The target was an acetyltransferase (GNAT) family protein from Actinomycetota.

Target sequence: MKVRHREPTDLPVVKAFLADNHSTRVARLGRMAHPLDHPALLAETDDGTFAGLLTYVPDPDDGSCEILTLHAVNQWQGAGTALISAVERVAAEQGIRRLWLITTNDNVDALRFYQRRGFRIADIRVGGVDECRARLKPEIPEIGDYGIPIRDEIILEKEVAAH

Starting minibinder sequence: NEEKELRSLESAVKLLISFLKRIKEGKEVKETKEGFEYFKAHIERLFKKYPGYKSKPFKKLKKKFEKVIKEAEKQ

Predicted starting complex, target first:
């Protein structure tokens, strides 16, 4: 699995993949974000086949970087792990010490995935998804993974080792 | 190596099927069609690159890909 920065020629597949994952607009923390406005990493198989996407929002002045979206074509190919490793290196090269992200209370697979890779729960915004659905993105479903009502935002973070 | 390449192709065909589903549903049709055509062209190049692969799973996947393309032409 190889990871590289997004290039202009990648836009057709990136747009389609974000749309396929309902992530062309991302409502979180009561604010809307647009992944296409931010830098991105692509995961590819050895034959150059698109395998995954990570979009991120660096804030060097704050010393942090948000993982805005992370999606893999197939969870069994290691694209998610490769993308996390790559954004850690990008963050370290920019002097960033903290990665963070938001997932939802129903997304237990994401909670397992990130915690096994050294992320920790930093905060929980009870009702944060209810707020985003009401104010920003009414298409957010009421029921999510495993039949769990989608209500809360869970903030995960990881310390990035000094370079 | 054929096993790893087959899994990569399987994942790519699965993604095309997902794109086709969104096209049929009428959601973000223009953008999804552009991504479909880009990814379709890539998969076509891979099938040409590996013409010696004659295993039953490879042939089955190629037929599945051809069905997806035929269905997409109806849209």
């Amino acid at each position: 699995m190889k990871v590289r920065h997004r290039e202009p020629t990648d836009l057709p597949v990136v747009k389609a993949f974000l749309a396929d994952n309902h992530s062309t607009r991302v409502a979180r923390l009561g604010r809307m974000a647009h992944p296409l406005d931010h830098p991105a990493l692509l995961a590819e198989t050895d034959d150059g086949t698109f395998a995954g996407l990570l979009t991120y929002v660096p804030d060097p002045d704050d010393g942090s970087c948000e993982i805005l979206t992370l999606h893999a074509v197939n969870q069994w190919q290691g694209a998610g792990t490769a993308l996390i490793s790559a954004v850690e290196r990008v963050a370290a090269e920019q002097g960033i010490r903290r990665l963070w992200l938001i997932t939802t209370n129903d997304n237990v697979d994401a909670l397992r995935f990130y915690q096994r890779r050294g992320f920790r729960i930093a905060d929980i915004r009870v009702g944060g998804v209810d707020e985003c659905r009401a104010r920003l993105k009414p298409e957010i479903p009421e029921i999510g993974d495993y039949g769990i009502p989608i209500r809360d935002e869970i903030i995960l973070e990881k310390e990035v080792a000094a370079h | 190596n054929e096993e790893k390449e087959l899994r990569s192709l399987e994942s790519a065909v699965k993604l095309l099927i997902s794109f086709l589903k969104r096209i049929k549903e009428g959601k973000e049709v223009k953008e999804t069609k552009e991504g479909f055509e880009y990814f379709k062209a890539h998969i076509e190049r891979l099938f040409k690159k590996y013409p010696g692969y004659k295993s039953k799973p490879f042939k089955k996947l190629k037929k599945k890909f051809e069905k997806v393309i035929k269905e997409a032409e109806k849209q």

Each effect reported here rests on a computed assessment of a predicted interface, so neither structures nor outcomes were measured.

In round 1, the prediction for the binder mutation H42M was far worse binding. In the starting design, which served as the first reference, H42 on helix 2 lay against target loop residues G48 and T49 and hydrogen-bonded to T49. With methionine, the binder could not be placed reliably, possibly because a thioether is a poor substitute for histidine as a hydrogen-bonding partner.

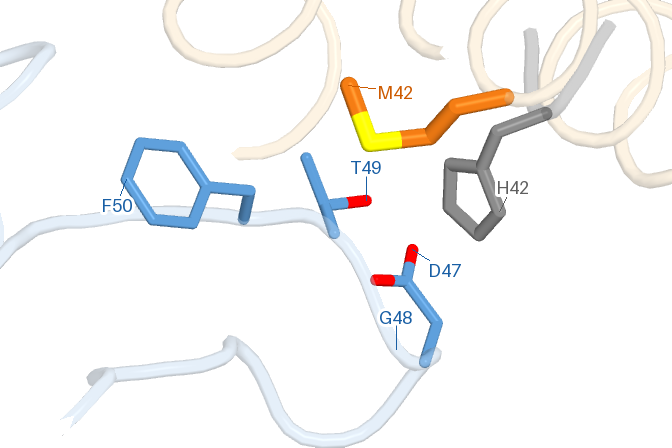
H42M is shown near target D47, G48, T49 and F50, with the old side chain in gray, the new one in orange and target residues in blue. The close-ups each come from a single predicted structure, whose polar contacts are dashed; some don't hold up in repeat predictions, and the text doesn't count them.

When H42V was applied in round 2, predicted binding went down sharply, and no dependable model of the complex emerged. Valine is short, branched and nonpolar, so it probably could neither cover target G48 and T49 as the ring had nor replace the hydrogen bond. The reference was unchanged.

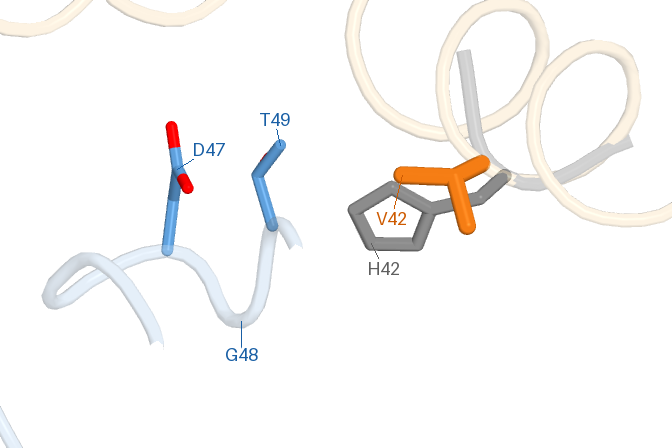
H42V is shown beside target D47, G48 and T49.

Under L15V, in round 3, modelled affinity moved downward. Binder L15, on helix 1, had rested in a hydrophobic patch formed by target F17, F50 and V73. The variant's position on the target was uncertain, but valine is one carbon shorter and may have failed to span those three residues. Leucine was retained.

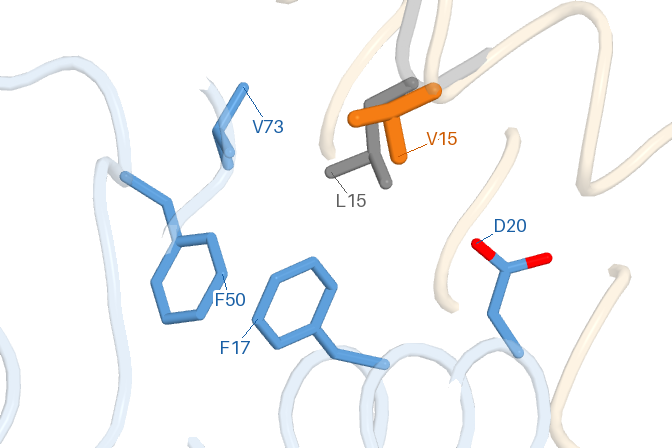
L15V is shown with target F17, D20, F50 and V73.

What L15F did to predicted binding in round 4 was weaken it greatly. Leucine's packing against target F17, F50 and V73 gave way to an ill-defined complex, and the mutation was dropped. Since both a smaller and a larger hydrophobic residue fared worse, the patch appeared to select for size and shape.

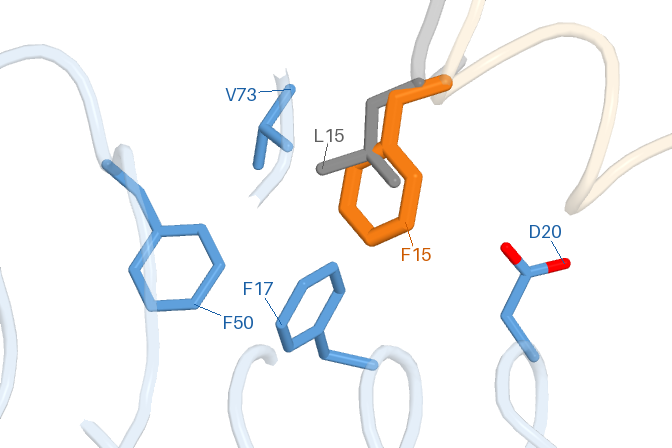
L15F is shown with target F17, D20, F50 and V73.

In round 5, computed affinity following H42L decreased steeply relative to the reference. Leucine approaches histidine in bulk but cannot hydrogen-bond to target T49, and it gave no trustworthy binding geometry. The three nonpolar replacements together suggested that this loop needed histidine's polarity, its flat ring or both. H42 stayed.

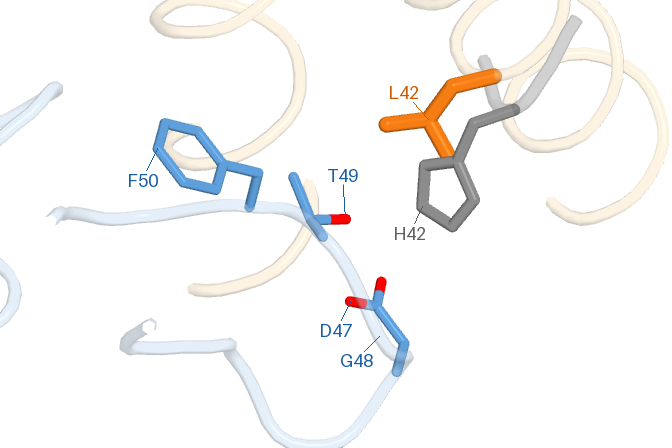
H42L is shown near target D47, G48, T49 and F50.

In round 6, F19Y left the binder's predicted hold much looser than that of the reference. Binder F19, on helix 1, had packed against A16, F17 and D20 of a target helix, whereas the variant had no well-defined placement. The added hydroxyl may have been crowded or buried without a partner. Phenylalanine was kept.

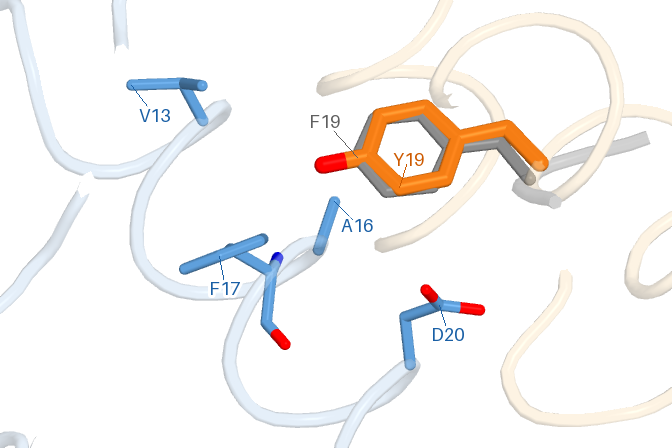
F19Y is shown beside target V13, A16, F17 and D20.

For S11H, in round 7, the computed call was far worse. Binder S11, on helix 1, had hydrogen-bonded to target N74, and with histidine the interface could not be modelled with confidence. Although histidine can also form hydrogen bonds, its ring may have been too large for the site. The starting design remained the reference.

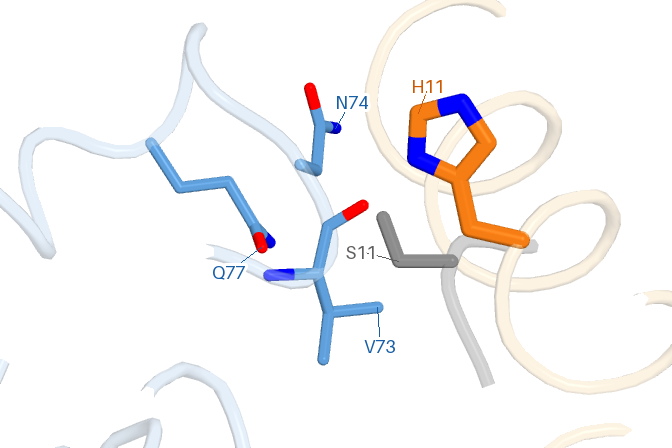
S11H is shown with target V73, N74 and Q77.

When T32F was applied in round 8, predicted binding went up markedly. Binder T32, on helix 2, had only grazed target A16 and A19, whereas phenylalanine packed against both and against D20. Small alanine side chains leave room on a helix surface, which the broad ring plausibly filled.

Elsewhere, binder R22 exchanged its contacts with target A19 for a salt bridge to target D20 and a hydrogen bond to that residue's backbone. Binder F39 gained contact with target V13, while binder F19 lost contact with target F17. These shifts may also have shaped the result. The T32F variant became the reference.

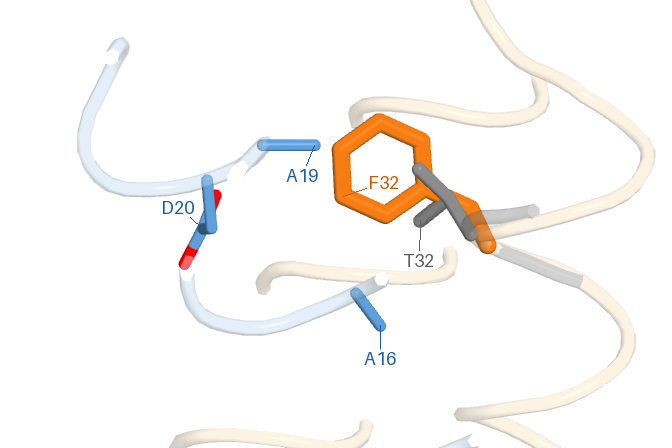
T32F is shown beside target A16, A19 and D20.

Under E31V, in round 9, modelled affinity moved upward. Binder E31, on helix 2, had leaned on target K15 without forming a salt bridge. Valine kept that contact and added target A16, suggesting that a compact nonpolar group suited the alanine and the hydrocarbon part of the lysine. E31V joined T32F in the reference.

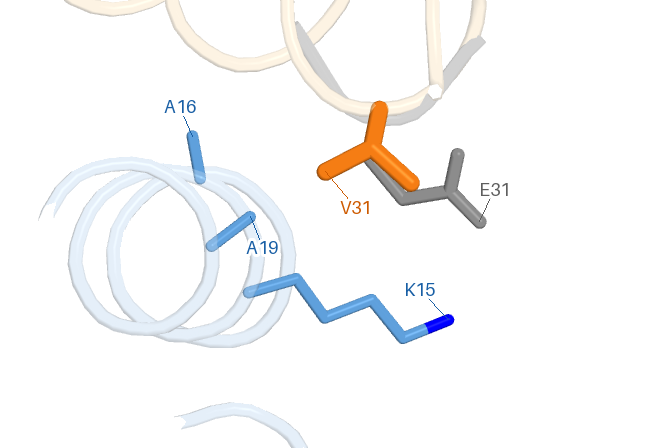
E31V is shown with target K15, A16 and A19.

In round 10, the effect of V31D on predicted binding was to weaken it severely. Valine had packed against target K15 and A16, but the aspartate variant yielded no reliable complex. Despite the nearby lysine, a short carboxylate was probably costly to shield from water here. Valine was retained.

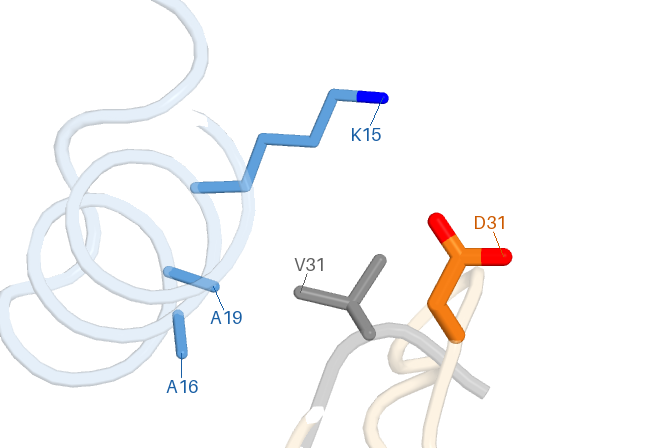
V31D is overlaid on the reference structure near target K15, A16 and A19.

Computed affinity following R22T, in round 11, fell far below that of the reference. Binder R22, on helix 1, had engaged both the charge and the backbone of target D20. Threonine is neutral and much shorter, so it presumably could supply neither interaction, although the variant's placement was too uncertain to confirm this. Arginine stayed.

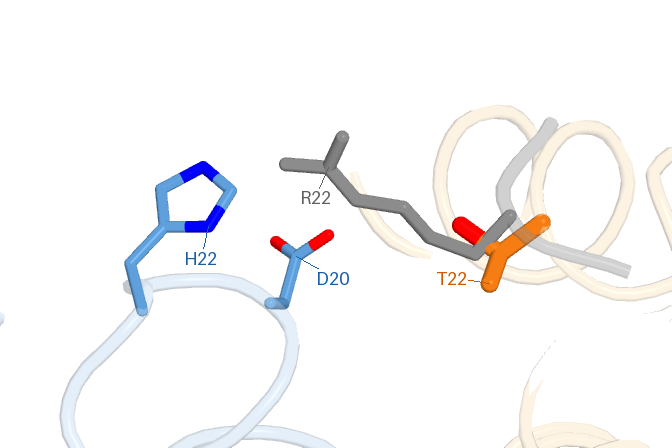
R22T is shown near target D20 and H22.

In round 12, L46K left the predicted hold on the target looser. Binder L46, on helix 2, had packed against target D47. Lysine preserved that contact and added a salt bridge to D47 and a hydrogen bond to its backbone, but binder E5 now also pressed against D47, bringing two negative charges together. That repulsion, or the cost of stripping water from the lysine, may have outweighed the new bonds. The mutation was not adopted.

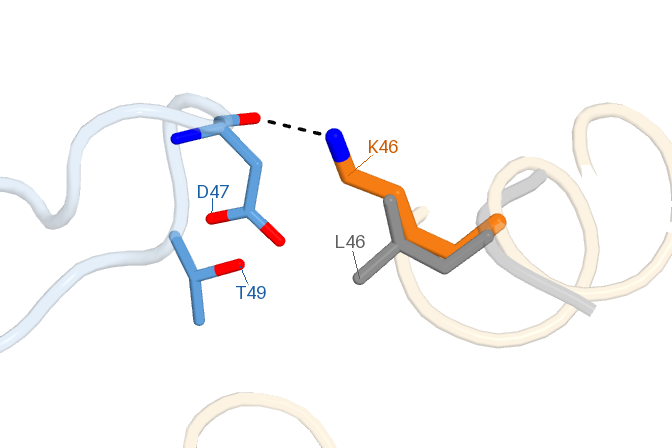
L46K is shown with target D47 and T49.

For E5S, in round 13, the computed call was no real difference. Both glutamate and serine at this helix 1 position merely brushed target D47, so there was probably little repulsion to relieve in the reference. E5 was left in place.

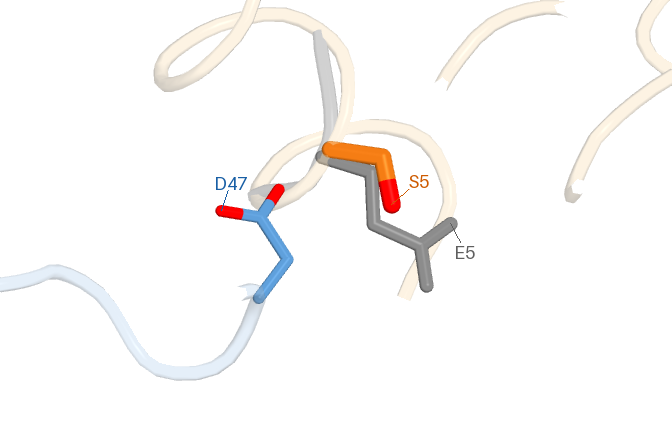
E5S is shown near target D47.

When K33E was applied in round 14, predicted binding stayed essentially flat. Neither residue at this helix 2 position made a persistent contact with the target, which likely explained why a charge reversal next to binder F32 was tolerated. The reference kept K33.

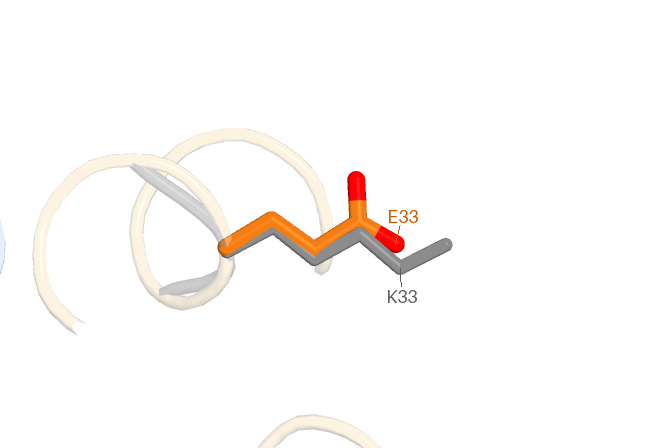
K33E is shown with no target residue close enough to be drawn.

Under F32K, in round 15, modelled affinity moved sharply downward. The phenylalanine ring had covered target A16, A19 and D20, and with lysine no convincing arrangement of the complex was found. Any attraction to D20 apparently could not replace a broad nonpolar face over the alanines. F32 was kept.

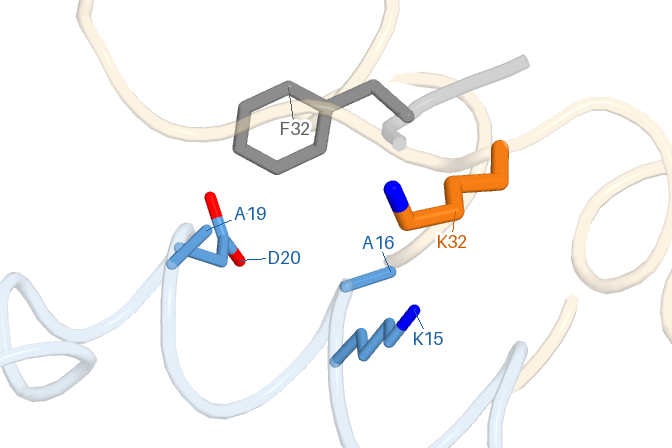
F32K is overlaid on the reference structure near target K15, A16, A19 and D20.

What F32H did to predicted binding in round 16 was weaken it greatly. Histidine still lay against target A19 but lost the contacts with A16 and D20. An aromatic ring alone therefore seemed insufficient, perhaps because imidazole is smaller and more polar than a phenyl group. The reference was unchanged.

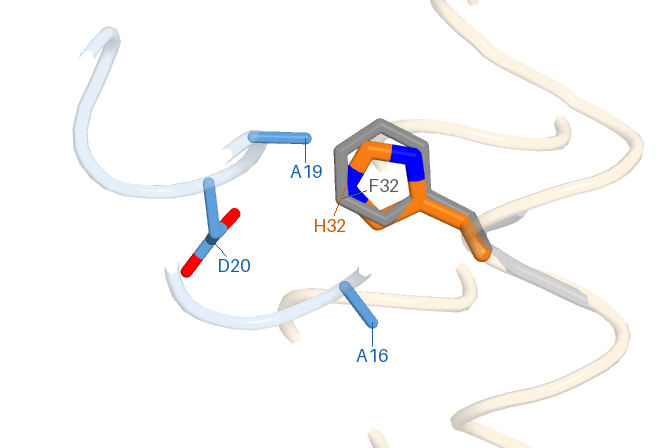
F32H is shown beside target A16, A19 and D20.

In round 17, computed affinity following F39Q increased relative to the reference. Binder F39, on helix 2, had touched target V13 and F50, and glutamine kept only V13. Meanwhile, binder F19 gained packing against target V13, as did binder Y38 against target P12. Removing the bulky ring may have let these neighbours settle more closely onto the target helix. F39Q was carried forward into the reference.

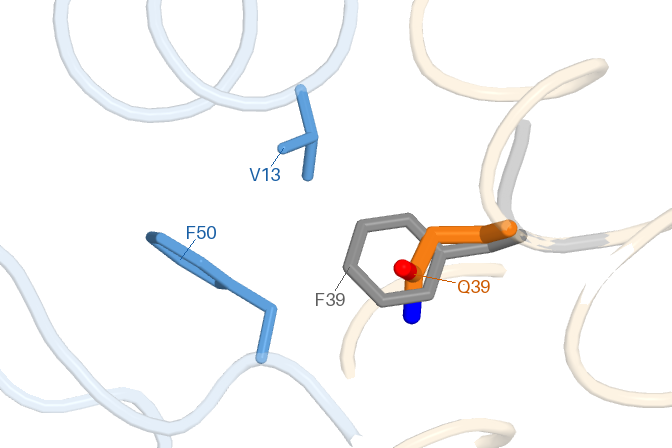
F39Q is shown with target V13 and F50.

In round 18, Y50N left the predicted hold about as it was. Binder Y50, in a loop, had hydrogen-bonded to target D47, whereas asparagine made no lasting contact. Binder R22 also lost its packing against target D20. The tyrosine's hydrogen bond may have been worth little because water could replace it. The reference kept Y50.

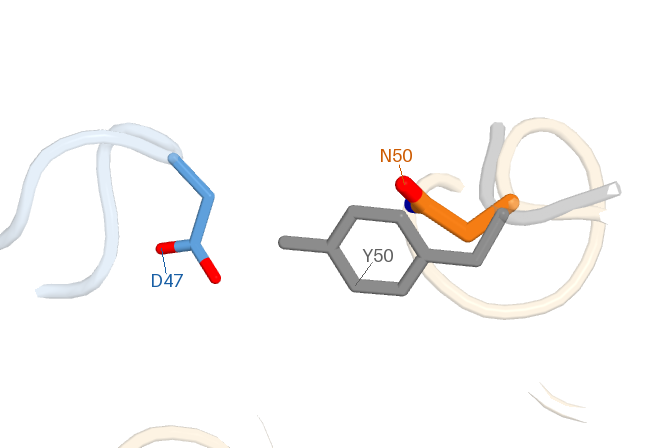
Y50N is shown near target D47.

For F32R, in round 19, the computed call was far worse. Arginine packed against target A19 and D20, hydrogen-bonded to the A19 backbone and formed a salt bridge with D20, but lost the contact with A16. Binder R22 no longer packed against D20 or bonded to its backbone, and binder Q39 lost target V13. The new arginine may have competed with R22 while sacrificing nonpolar coverage, and it was not adopted.

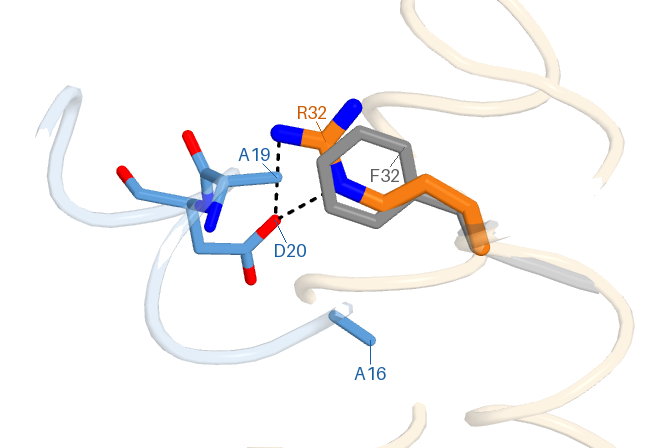
F32R is shown beside target A16, A19 and D20.

The best design overall was that of round 17, which carried E31V, T32F and F39Q and was predicted to bind far better than the starting design.

Final minibinder sequence: NEEKELRSLESAVKLLISFLKRIKEGKEVKVFKEGFEYQKAHIERLFKKYPGYKSKPFKKLKKKFEKVIKEAEKQ

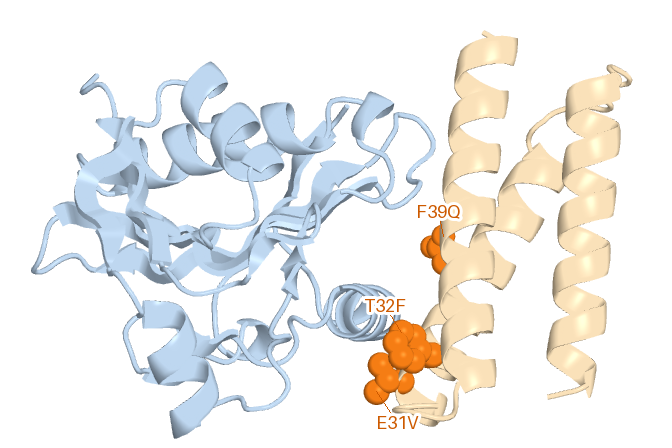
The whole final complex is shown with the target in pale blue, the binder in pale orange and the side chains that differ from the start as orange spheres.

Taken together, the predictions favored nonpolar side chains of closely matched size over the target helix from V13 to D20 and its adjoining patch. On binder helix 1, these were leucine at 15, against target F17, F50 and V73, and phenylalanine at 19, against target V13, A16, F17 and D20. On helix 2, they were valine at 31, against target K15 and A16, and phenylalanine at 32, across target A16, A19 and D20. At binder position 39, by contrast, glutamine was preferred to phenylalanine.

Around this core, the predictions favored arginine at binder position 22 for target D20, histidine at 42 for target G48 and T49, and a small polar serine at 11, whose partner was target N74 at the start and Q77 in the final design. In the confidently modelled final interface, binder S8, K14, S18 and Y38 also made contacts, but their importance was not tested. Binder positions 5, 33 and 50 each tolerated the one mutation tried.

The predictions argued against acidic residues at binder position 31, polar or charged residues at 32, aliphatic residues or methionine at 42, a short neutral residue at 22, a size change at 15, and added bulk at 11 or 19. They also gave no support to adding salt bridges for their own sake, since lysine at 46 and arginine at 32 each formed one and each lowered predicted affinity.